Antibody Fv variants against ribosomal protein uL23c

The surface covered by the binder lay mainly along the N-terminal stretch of the target and a helix from the middle of its chain, where hydrophobic side chains sat among serines and acidic residues. The target was the large ribosomal subunit protein uL23c of Emiliania huxleyi, and the binder was an antibody Fv.

Target sequence: MCTSSKSLLDLIKYPILTEKTSRLIEQNQYSFAVDRKADKISIKSAVEALFDVQVVAVNTANQPLKKRRVGKFIGKKSRVKRAVVTLAPENSITFFENA

Starting heavy (VH) and light (VL) sequences: VH: QVQLQQSGPRLVRPSQTLSLTCAISGDSIGESYYFWSWIRQSPSRGLEWLGRTKDRFQETNYYAVSVKSRITVNPDTSRNQFTLQLNSVTPEDTALYYCARMVLTYDLHLYLDYWGQGTLVTVSS VL: QSALTQPASVSGSPGQSITISCTGTSSDDLGKGYVSWYQQHPDKAPKVLLYDDSERPSGVSSRFSGSKSGNTASLTISGLQAEDQADYHCSSSPDHRTLVFGGGTKLTVL

Folding the sequences together gives this model.
């Protein structure tokens, strides 16, 4: 019997937090590694549901995973899709708690 | 196999705090892509969803309006379990309590795919 | 009082098809969301039968099917069997953050 149920939460793999993507946060743009089969509509819905925000734009691109081992990538190479999500004004996502 | 095993006291006095624990096997609460919920069932009210954990990216819990002033649901990643605390209980909180794994579908629908065995909690002097 | 309305009981004979309805209220319009269905045998925890109105999890018999029209969702059980005798609950997530249940329907197999 299968123990795994398909979940929107599995569509968003992890936030991409680099020096370059941190600068995009200043422009209300947030970067995520997402499931390779995710489309823009699903990504928008997932981010809106996960973070209780309004998404105005989603941009995607393929990105190789070899530089970093994150989550479920064991034993075989896999590729994730990179998504850059633009939020409505007054909306934000906090990954970095203010000190 | 995913299994949810409940524990906690079965008798609680009015005005005290009801505390229940749900231990998870076959899945990891800390790396899970699911929410974790509490539900209760009584003859007068049927099934009543109480609340759920936050996702792994944010601090926001969600609770049913009827109990949100009194309820806390907390994950414990080190023990792979989560807890229910319901403050200031009255006899109307007497019910069969369940924990469950909650799935958010791609169509933004929440449903409960694995349930614990149930714990009957009586609130009585 | 439930956000969703179900008949208190339904009955059918072995081999028949029966339908259990679930109707939203003023506070929970099922036409704007999705419904799940749960089966509960006596003294057991509920078990999910359907989600997203009509999707069956792995291991659930194709005798169970779901549909929705407007503000009313339906669970249909075809080829009714004795083991189908149980309580059936519908549920919705009107804000995709919280969950509500119907009052439940007792199915009797004659």
């Amino acid at each position: 019997m299968c123990t795994s149920s398909k979940s929107l939460l599995d569509l968003i793999k992890y936030p991409i937090l680099t020096e370059k993507t941190s600068r995009l946060i200043e422009q209300n743009q947030y970067s995520f590694a997402v499931d390779r089969k995710a489309d823009k509509i699903s990504i928008k819905s997932a981010v809106e549901a996960l973070f209780d925000v309004q998404v105005v734009a989603v941009n995607t691109a393929n990105q190789p995973l070899k530089k970093r081992r994150v989550g479920k990538f064991i034993g075989k190479k896999s590729r994730v899709k990179r998504a850059v999500v633009t939020l409505a004004p007054e909306n934000s996502i906090t990954f970095f708690e203010n000190a | 196999q995913v299994q949810l095993q409940q524990s906690g006291p079965r008798l609680v006095r009015p005005s005290q705090t009801l505390s229940l624990t749900c231990a998870i096997s076959g899945d990891s609460i800390g790396e899970s892509y699911y929410f974790w919920s509490w539900i209760r069932q009584s003859p007068s009210r049927g099934l009543e969803w109480l609340g759920r954990t936050k996702d792994r990216f944010q601090e926001t819990n969600y609770y049913a309006v009827s109990v949100k002033s009194r309820i806390t649901v907390n994950p414990d990643t080190s023990r792979n379990q989560f807890t229910l605390q319901l403050n200031s209980v009255t006899p109307e909180d007497t019910a069969l309590y369940y924990c469950a794994r909650m799935v958010l579908t791609y169509d933004l629908h929440l449903y409960l795919d694995y349930w614990g065995q149930g714990t009957l909690v009586t609130v009585s002097s | 009082q439930s956000a969703l309305t179900q008949p208190a009981s339904v009955s059918g004979s072995p081999g028949q098809s029966i339908t259990i309805s679930c109707t939203g209220t003023s506070s929970d319009d099922l036409g704007k969301g999705y419904v799940s269905w749960y089966q509960q045998h006596p003294d057991k925890a509920p078990k999910v039968l359907l989600y997203d109105d009509s999707e069956r999890p792995s291991g659930v018999s194709s005798r169970f099917s779901g549909s929705k029209s407007g503000n009313t969702a339906s669970l249909t059980i075809s080829g009714l069997q004795a083991e189908d005798q149980a309580d059936y609950h519908c549920s919705s997530s009107p804000d995709h953050r919280t969950l509500v249940f119907g009052g439940g329907t007792k199915l009797t197999v004659l």

All structures were modeled, and every effect on binding is a prediction drawn from them, not a measurement. Binder residues are marked heavy or light and numbered sequentially along each chain. Each trial made one change to the reference, meaning the best design so far, initially the starting Fv.

Trial 1 made light p.Arg97Asn in CDR-L3, where the arginine lay against target Asp52 and formed a salt bridge with it. The variant scored below the reference. It could not be placed reliably on the target, but a short, neutral amide would be expected to forfeit the charge pairing.

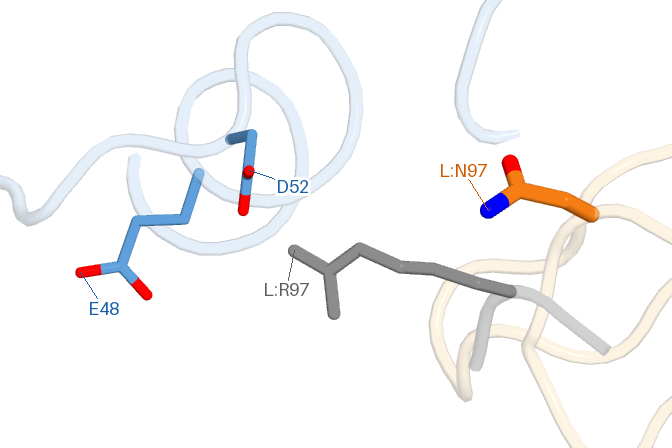
Light p.Arg97Asn is shown with the old side chain in gray, the new one in orange, and target Glu48 and Asp52 in blue. These views use one predicted model apiece and draw its polar contacts as dashes; only those that persist from model to model count as bonds in the text.

In trial 2, heavy p.Val103His replaced a CDR-H3 valine that rested against target Ser5 and Ser7. The result was a predicted loss. No dependable model of the complex emerged; the imidazole may have been too bulky for a space suited to valine.

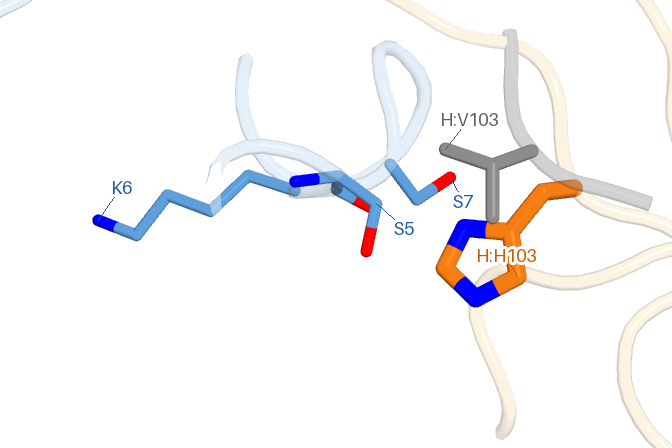
Heavy p.Val103His is shown with target Ser5, Lys6 and Ser7.

Heavy Arg56 in CDR-H2 hydrogen-bonded to the backbone of target Leu9 and Ile12. Its change in trial 3, heavy p.Arg56Val, was predicted to impair binding. The new contacts were uncertain, although a valine side chain has no donor to offer backbone carbonyls.

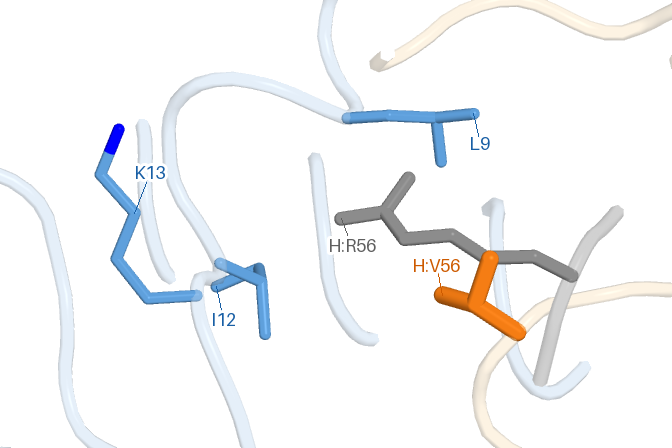
Heavy p.Arg56Val appears beside target Leu9, Ile12 and Lys13.

Trial 4 put a polar residue in place of the same backbone-binding arginine, with heavy p.Arg56Asn. This also scored below the reference and left the binding geometry unresolved. Since asparagine can donate hydrogen bonds, the two results suggested that arginine's reach or positive charge mattered beyond polarity alone.

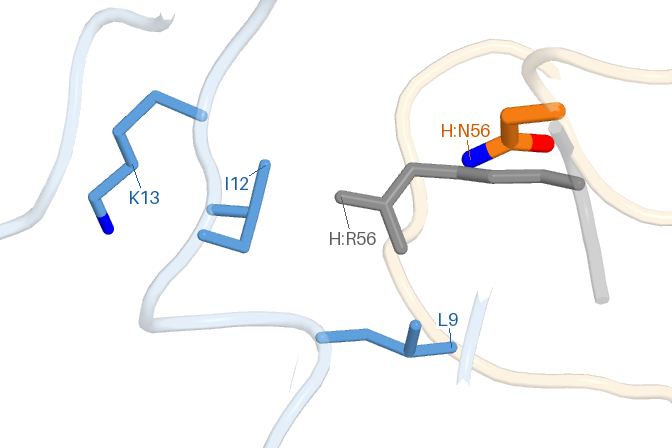
Heavy p.Arg56Asn appears beside target Leu9, Ile12 and Lys13.

Trial 5, heavy p.Tyr106Met, exchanged a CDR-H3 ring that lay across target Lys6, Ser7, Leu8 and Leu11. A predicted loss followed. The methionine's position could not be established, but a flexible, narrow chain would probably cover this stretch less well than a flat ring.

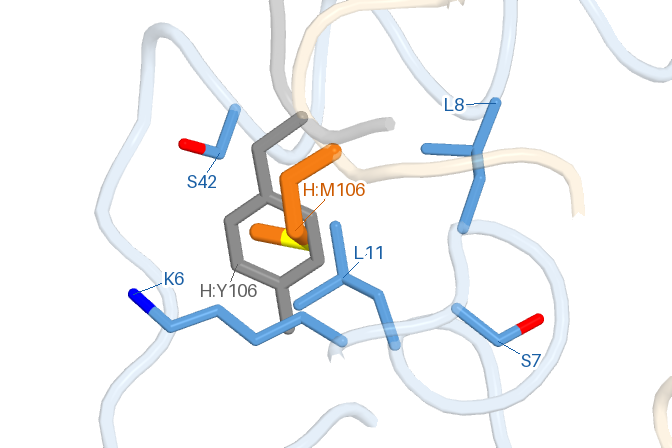
Heavy p.Tyr106Met is drawn with target Lys6, Ser7, Leu8, Leu11 and Ser42.

In trial 6, heavy p.Tyr106Phe removed only the hydroxyl from the ring covering target Lys6 through Leu11. The change was predicted to impair binding, and it gave no trustworthy bound structure. The hydroxyl therefore seemed to matter, though the tyrosine's contacts included no hydrogen bond to the target that would explain why.

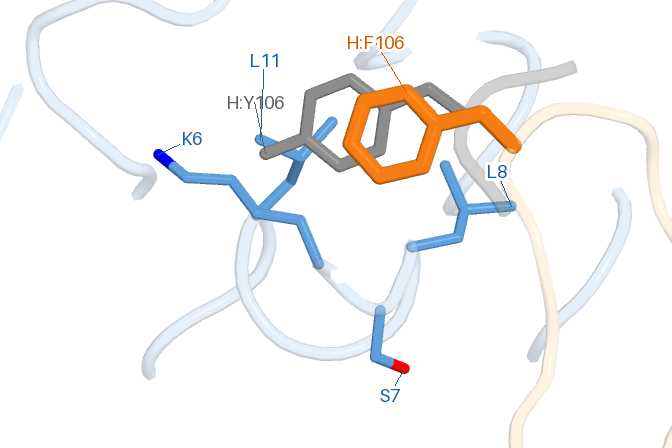
Heavy p.Tyr106Phe is drawn with target Lys6, Ser7, Leu8 and Leu11.

Trial 7 introduced heavy p.Gln58Phe in CDR-H2, where the glutamine leaned on target Phe51. The variant scored below the reference. Its placement was too uncertain to show any pairing of the rings, and the site may have suited a slimmer, polar side chain better.

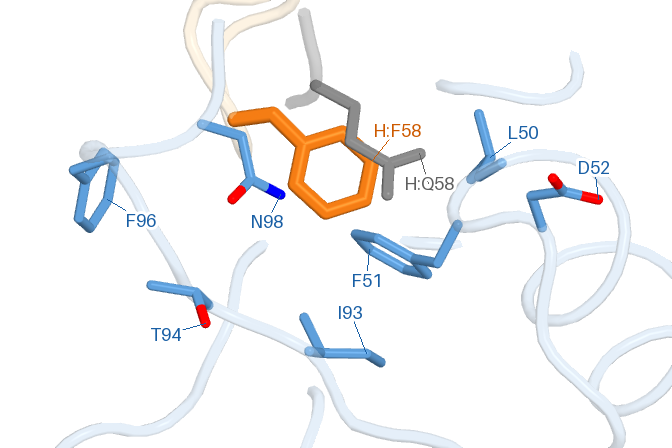
Heavy p.Gln58Phe is shown among target residues including Leu50, Phe51, Thr94 and Phe96.

Heavy Tyr33 in CDR-H1 made a backbone hydrogen bond to target Ser7 and packed against target Leu9 and Asp10. In trial 8, heavy p.Tyr33Phe scored about level with the reference and was not carried forward. Phenylalanine kept all these contacts, which suggested that this hydroxyl, unlike that of heavy Tyr106, contributed little.

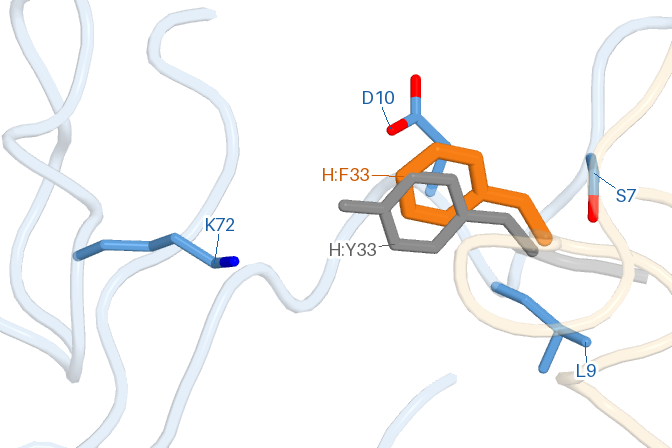
Heavy p.Tyr33Phe is shown with target Ser7, Leu9, Asp10 and Lys72.

Trial 9 made heavy p.Tyr114Ser at the end of CDR-H3, where the tyrosine only grazed target Cys2 and Thr3. The outcome was a predicted loss, with no reliable arrangement of the complex. Such marginal contacts did not account for it; the ring may instead have helped support the antibody loop.

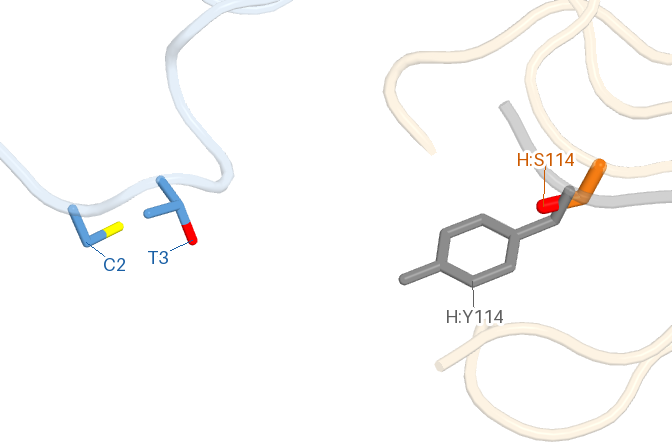
Heavy p.Tyr114Ser appears beside target Cys2 and Thr3.

In trial 10, heavy p.Thr105Ile altered a CDR-H3 residue in slight contact with target Leu8. The variant scored below the reference, and its contacts could not be assigned. The interface offered no clear explanation, but a larger, nonpolar side chain might have disturbed the loop between heavy Leu104 and Tyr106.

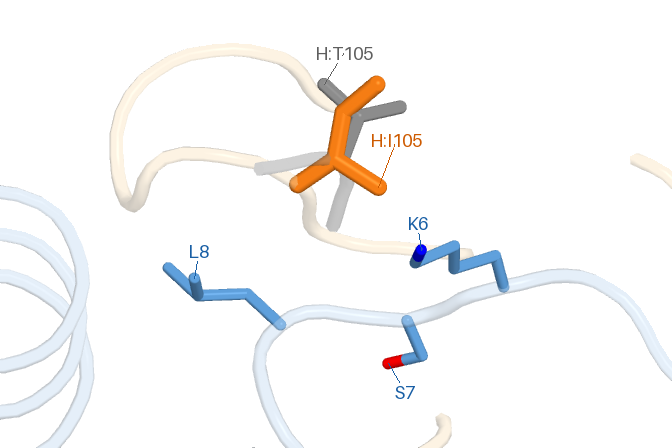
Heavy p.Thr105Ile is overlaid on the reference pose, with target Lys6, Ser7 and Leu8.

Heavy Leu104 in CDR-H3 met target Leu8 through both packing and a hydrogen bond between their backbones. Trial 11, heavy p.Leu104Met, produced a predicted loss. The modeled complex was inconclusive. Because methionine can make the same backbone bond, leucine's branched shape was the likelier distinction.

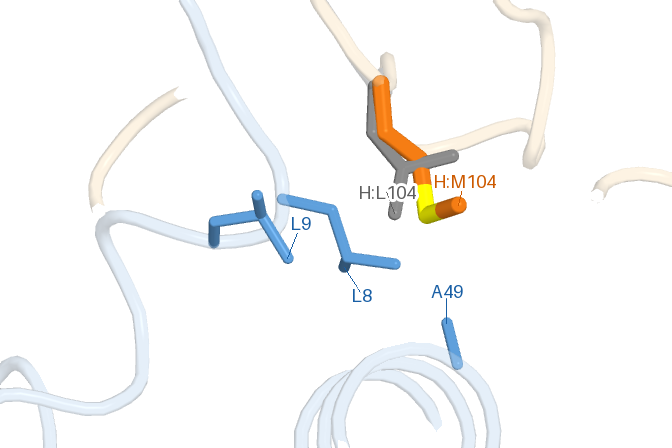
Heavy p.Leu104Met is drawn with target Leu8, Leu9 and Ala49.

Trial 12 returned to the tyrosine spanning target Lys6 through Leu11, with heavy p.Tyr106Leu. It was predicted to impair binding and yielded no secure placement. Together with the methionine and phenylalanine variants, it implied that hydrophobicity alone was insufficient here.

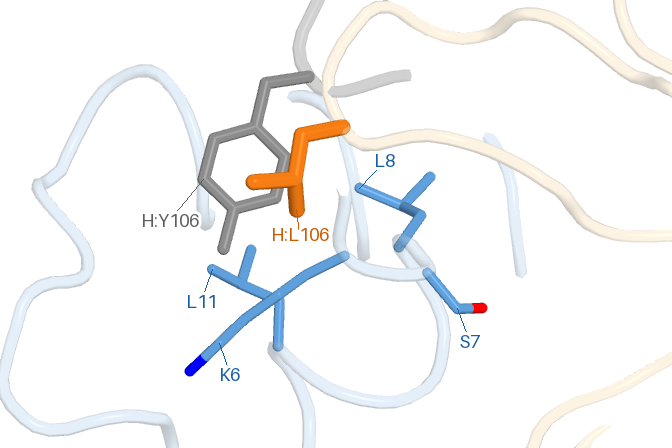
Heavy p.Tyr106Leu is drawn with target Lys6, Ser7, Leu8 and Leu11.

Trial 13 made heavy p.Asp55Tyr in CDR-H2, where the aspartate scarcely reached target Leu50. The variant scored above the reference and replaced it. The tyrosine packed against target Leu9 and Leu50, bridging the N-terminal segment and the central helix. A carboxylate is costly to bury beside leucines, so the gain plausibly came from removing the charge, adding a broad packing surface, or both.

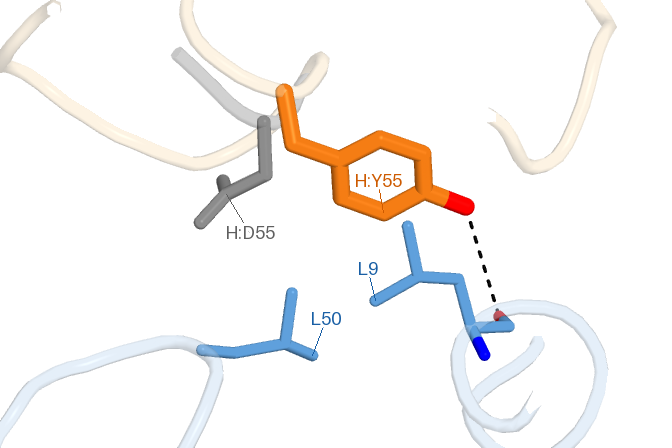
Heavy p.Asp55Tyr is shown with target Leu9 and Leu50.

Trial 14 applied heavy p.Tyr106Leu to the reference now carrying heavy Tyr55, in which heavy Tyr106 still covered target Lys6, Ser7, Leu8 and Leu11. This time the predicted loss was large. The bound arrangement was again uncertain, and the added packing in CDR-H2 apparently had not relieved the need for tyrosine in CDR-H3.

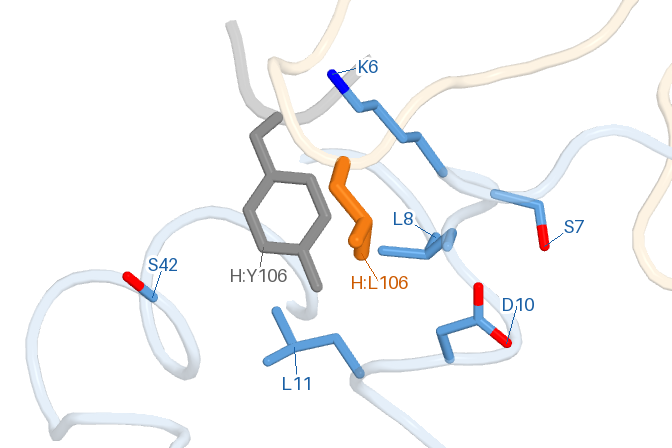
Heavy p.Tyr106Leu appears with target Lys6, Ser7, Leu8, Asp10, Leu11 and Ser42.

In trial 15, heavy p.Phe57Ile replaced a CDR-H2 ring that, in the current reference, sat against target Pro15 and Phe51. The variant scored far below the reference and had no well-defined position on the target. Aromatic faces pack well against proline and other rings, and the shorter, beta-branched isoleucine probably could not reproduce that fit.

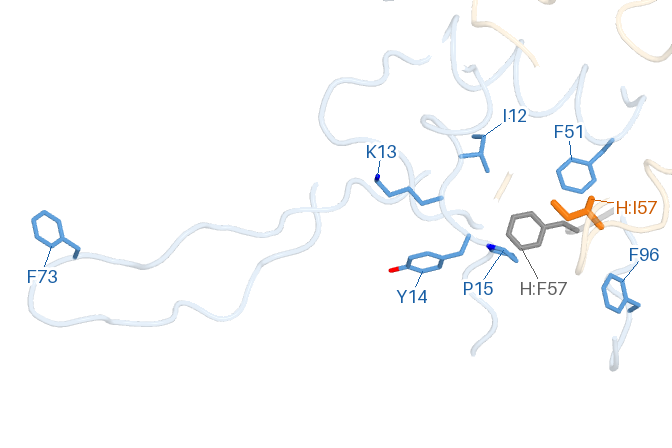
Heavy p.Phe57Ile is shown among target residues including Ile12, Tyr14, Pro15, Phe51 and Phe96.

Heavy Glu59 in CDR-H2 lay against Thr94 and Phe96 in the target's C-terminal loop. Trial 16, heavy p.Glu59Val, gave a large predicted gain, and the variant became the reference. Valine kept only the contact with target Phe96, but its neighbors gained others. Heavy Tyr55 now also touched target Phe96, while heavy Gln58 hydrogen-bonded to the backbone of target Thr94 and recovered the packing on target Phe51 that it had at the start. Replacing a charge beside a phenyl ring with a compact hydrophobic group may have let CDR-H2 and the target's tail settle together.

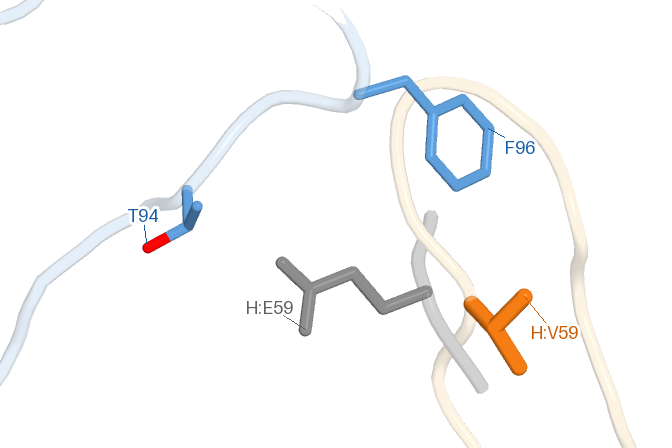
Heavy p.Glu59Val is shown with target Thr94 and Phe96.

Trial 17 introduced heavy p.Leu104Arg at the leucine that packed against target Leu8 and shared a backbone hydrogen bond with it. The change was predicted to impair binding severely. No credible bound model was obtained. Like methionine, arginine lacked leucine's compact shape, and it would also have brought a charge to a nonpolar patch.

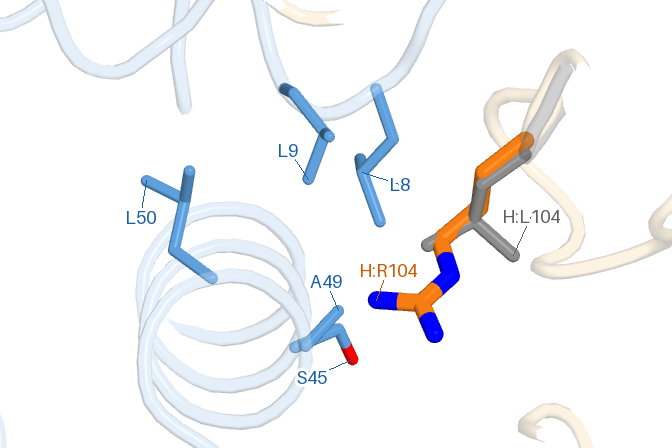
Heavy p.Leu104Arg is overlaid on the reference pose, with target Leu8, Leu9, Ser45, Ala49 and Leu50.

In trial 18, heavy p.Lys54Leu replaced a CDR-H2 lysine that lay against target Leu50 and hydrogen-bonded to its backbone. The variant scored above the reference and was retained. Leucine gave up the hydrogen bond and packed against both Leu9 and Leu50 of the target, while heavy Phe57 lost a contact with target Leu50. A nonpolar fit between the target leucines, with no charge to desolvate, probably outweighed those losses.

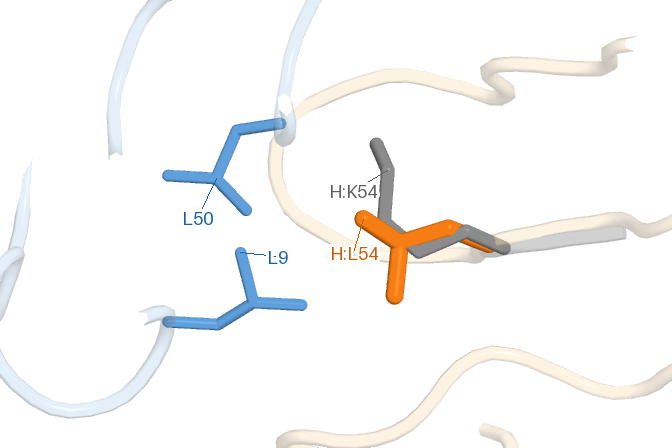
Heavy p.Lys54Leu is shown with target Leu9 and Leu50.

The best design overall combined heavy p.Lys54Leu, p.Asp55Tyr and p.Glu59Val, all in CDR-H2. It scored far above the starting Fv, and its interface was modeled with confidence.

Final sequences: VH: QVQLQQSGPRLVRPSQTLSLTCAISGDSIGESYYFWSWIRQSPSRGLEWLGRTLYRFQVTNYYAVSVKSRITVNPDTSRNQFTLQLNSVTPEDTALYYCARMVLTYDLHLYLDYWGQGTLVTVSS VL: QSALTQPASVSGSPGQSITISCTGTSSDDLGKGYVSWYQQHPDKAPKVLLYDDSERPSGVSSRFSGSKSGNTASLTISGLQAEDQADYHCSSSPDHRTLVFGGGTKLTVL

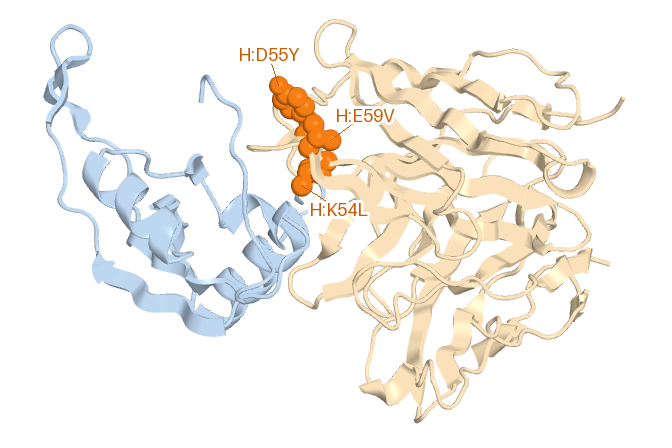
The whole final complex is shown with the target in pale blue, the binder in pale orange, and the side chains that differ from the start as orange spheres.

Against this target, the predictions favored uncharged packing residues facing the hydrophobic surface of target Leu9, Leu50 and Phe96: leucine at heavy 54, tyrosine at heavy 55 and valine at heavy 59. In the final model, heavy Leu54 covered the two leucines, while heavy Tyr55 and Val59 met the phenylalanine. Heavy 57 was best left aromatic, with its phenylalanine ending up against target Tyr14, Pro15, Phe51 and Phe95. Along the target's N-terminal stretch, the preferred residues were a small valine at heavy 103, a branched leucine at heavy 104 and tyrosine, hydroxyl included, at heavy 106. Heavy 33 accepted either tyrosine or phenylalanine.

Polar side chains were favored where they had specific partners: heavy Arg56 at the backbone of target Leu9 and Ile12, heavy Gln58 at the backbone of target Thr94, and light Arg97 opposite target Asp52. The predictions argued against shortening those arginines, putting rings at heavy 58 or 103, and treating lightly contacting residues such as heavy Thr105 and Tyr114 as freely replaceable. They also disfavored the charged side chains examined at heavy 54, 55, 59 and 104, where the target presented mostly nonpolar surface.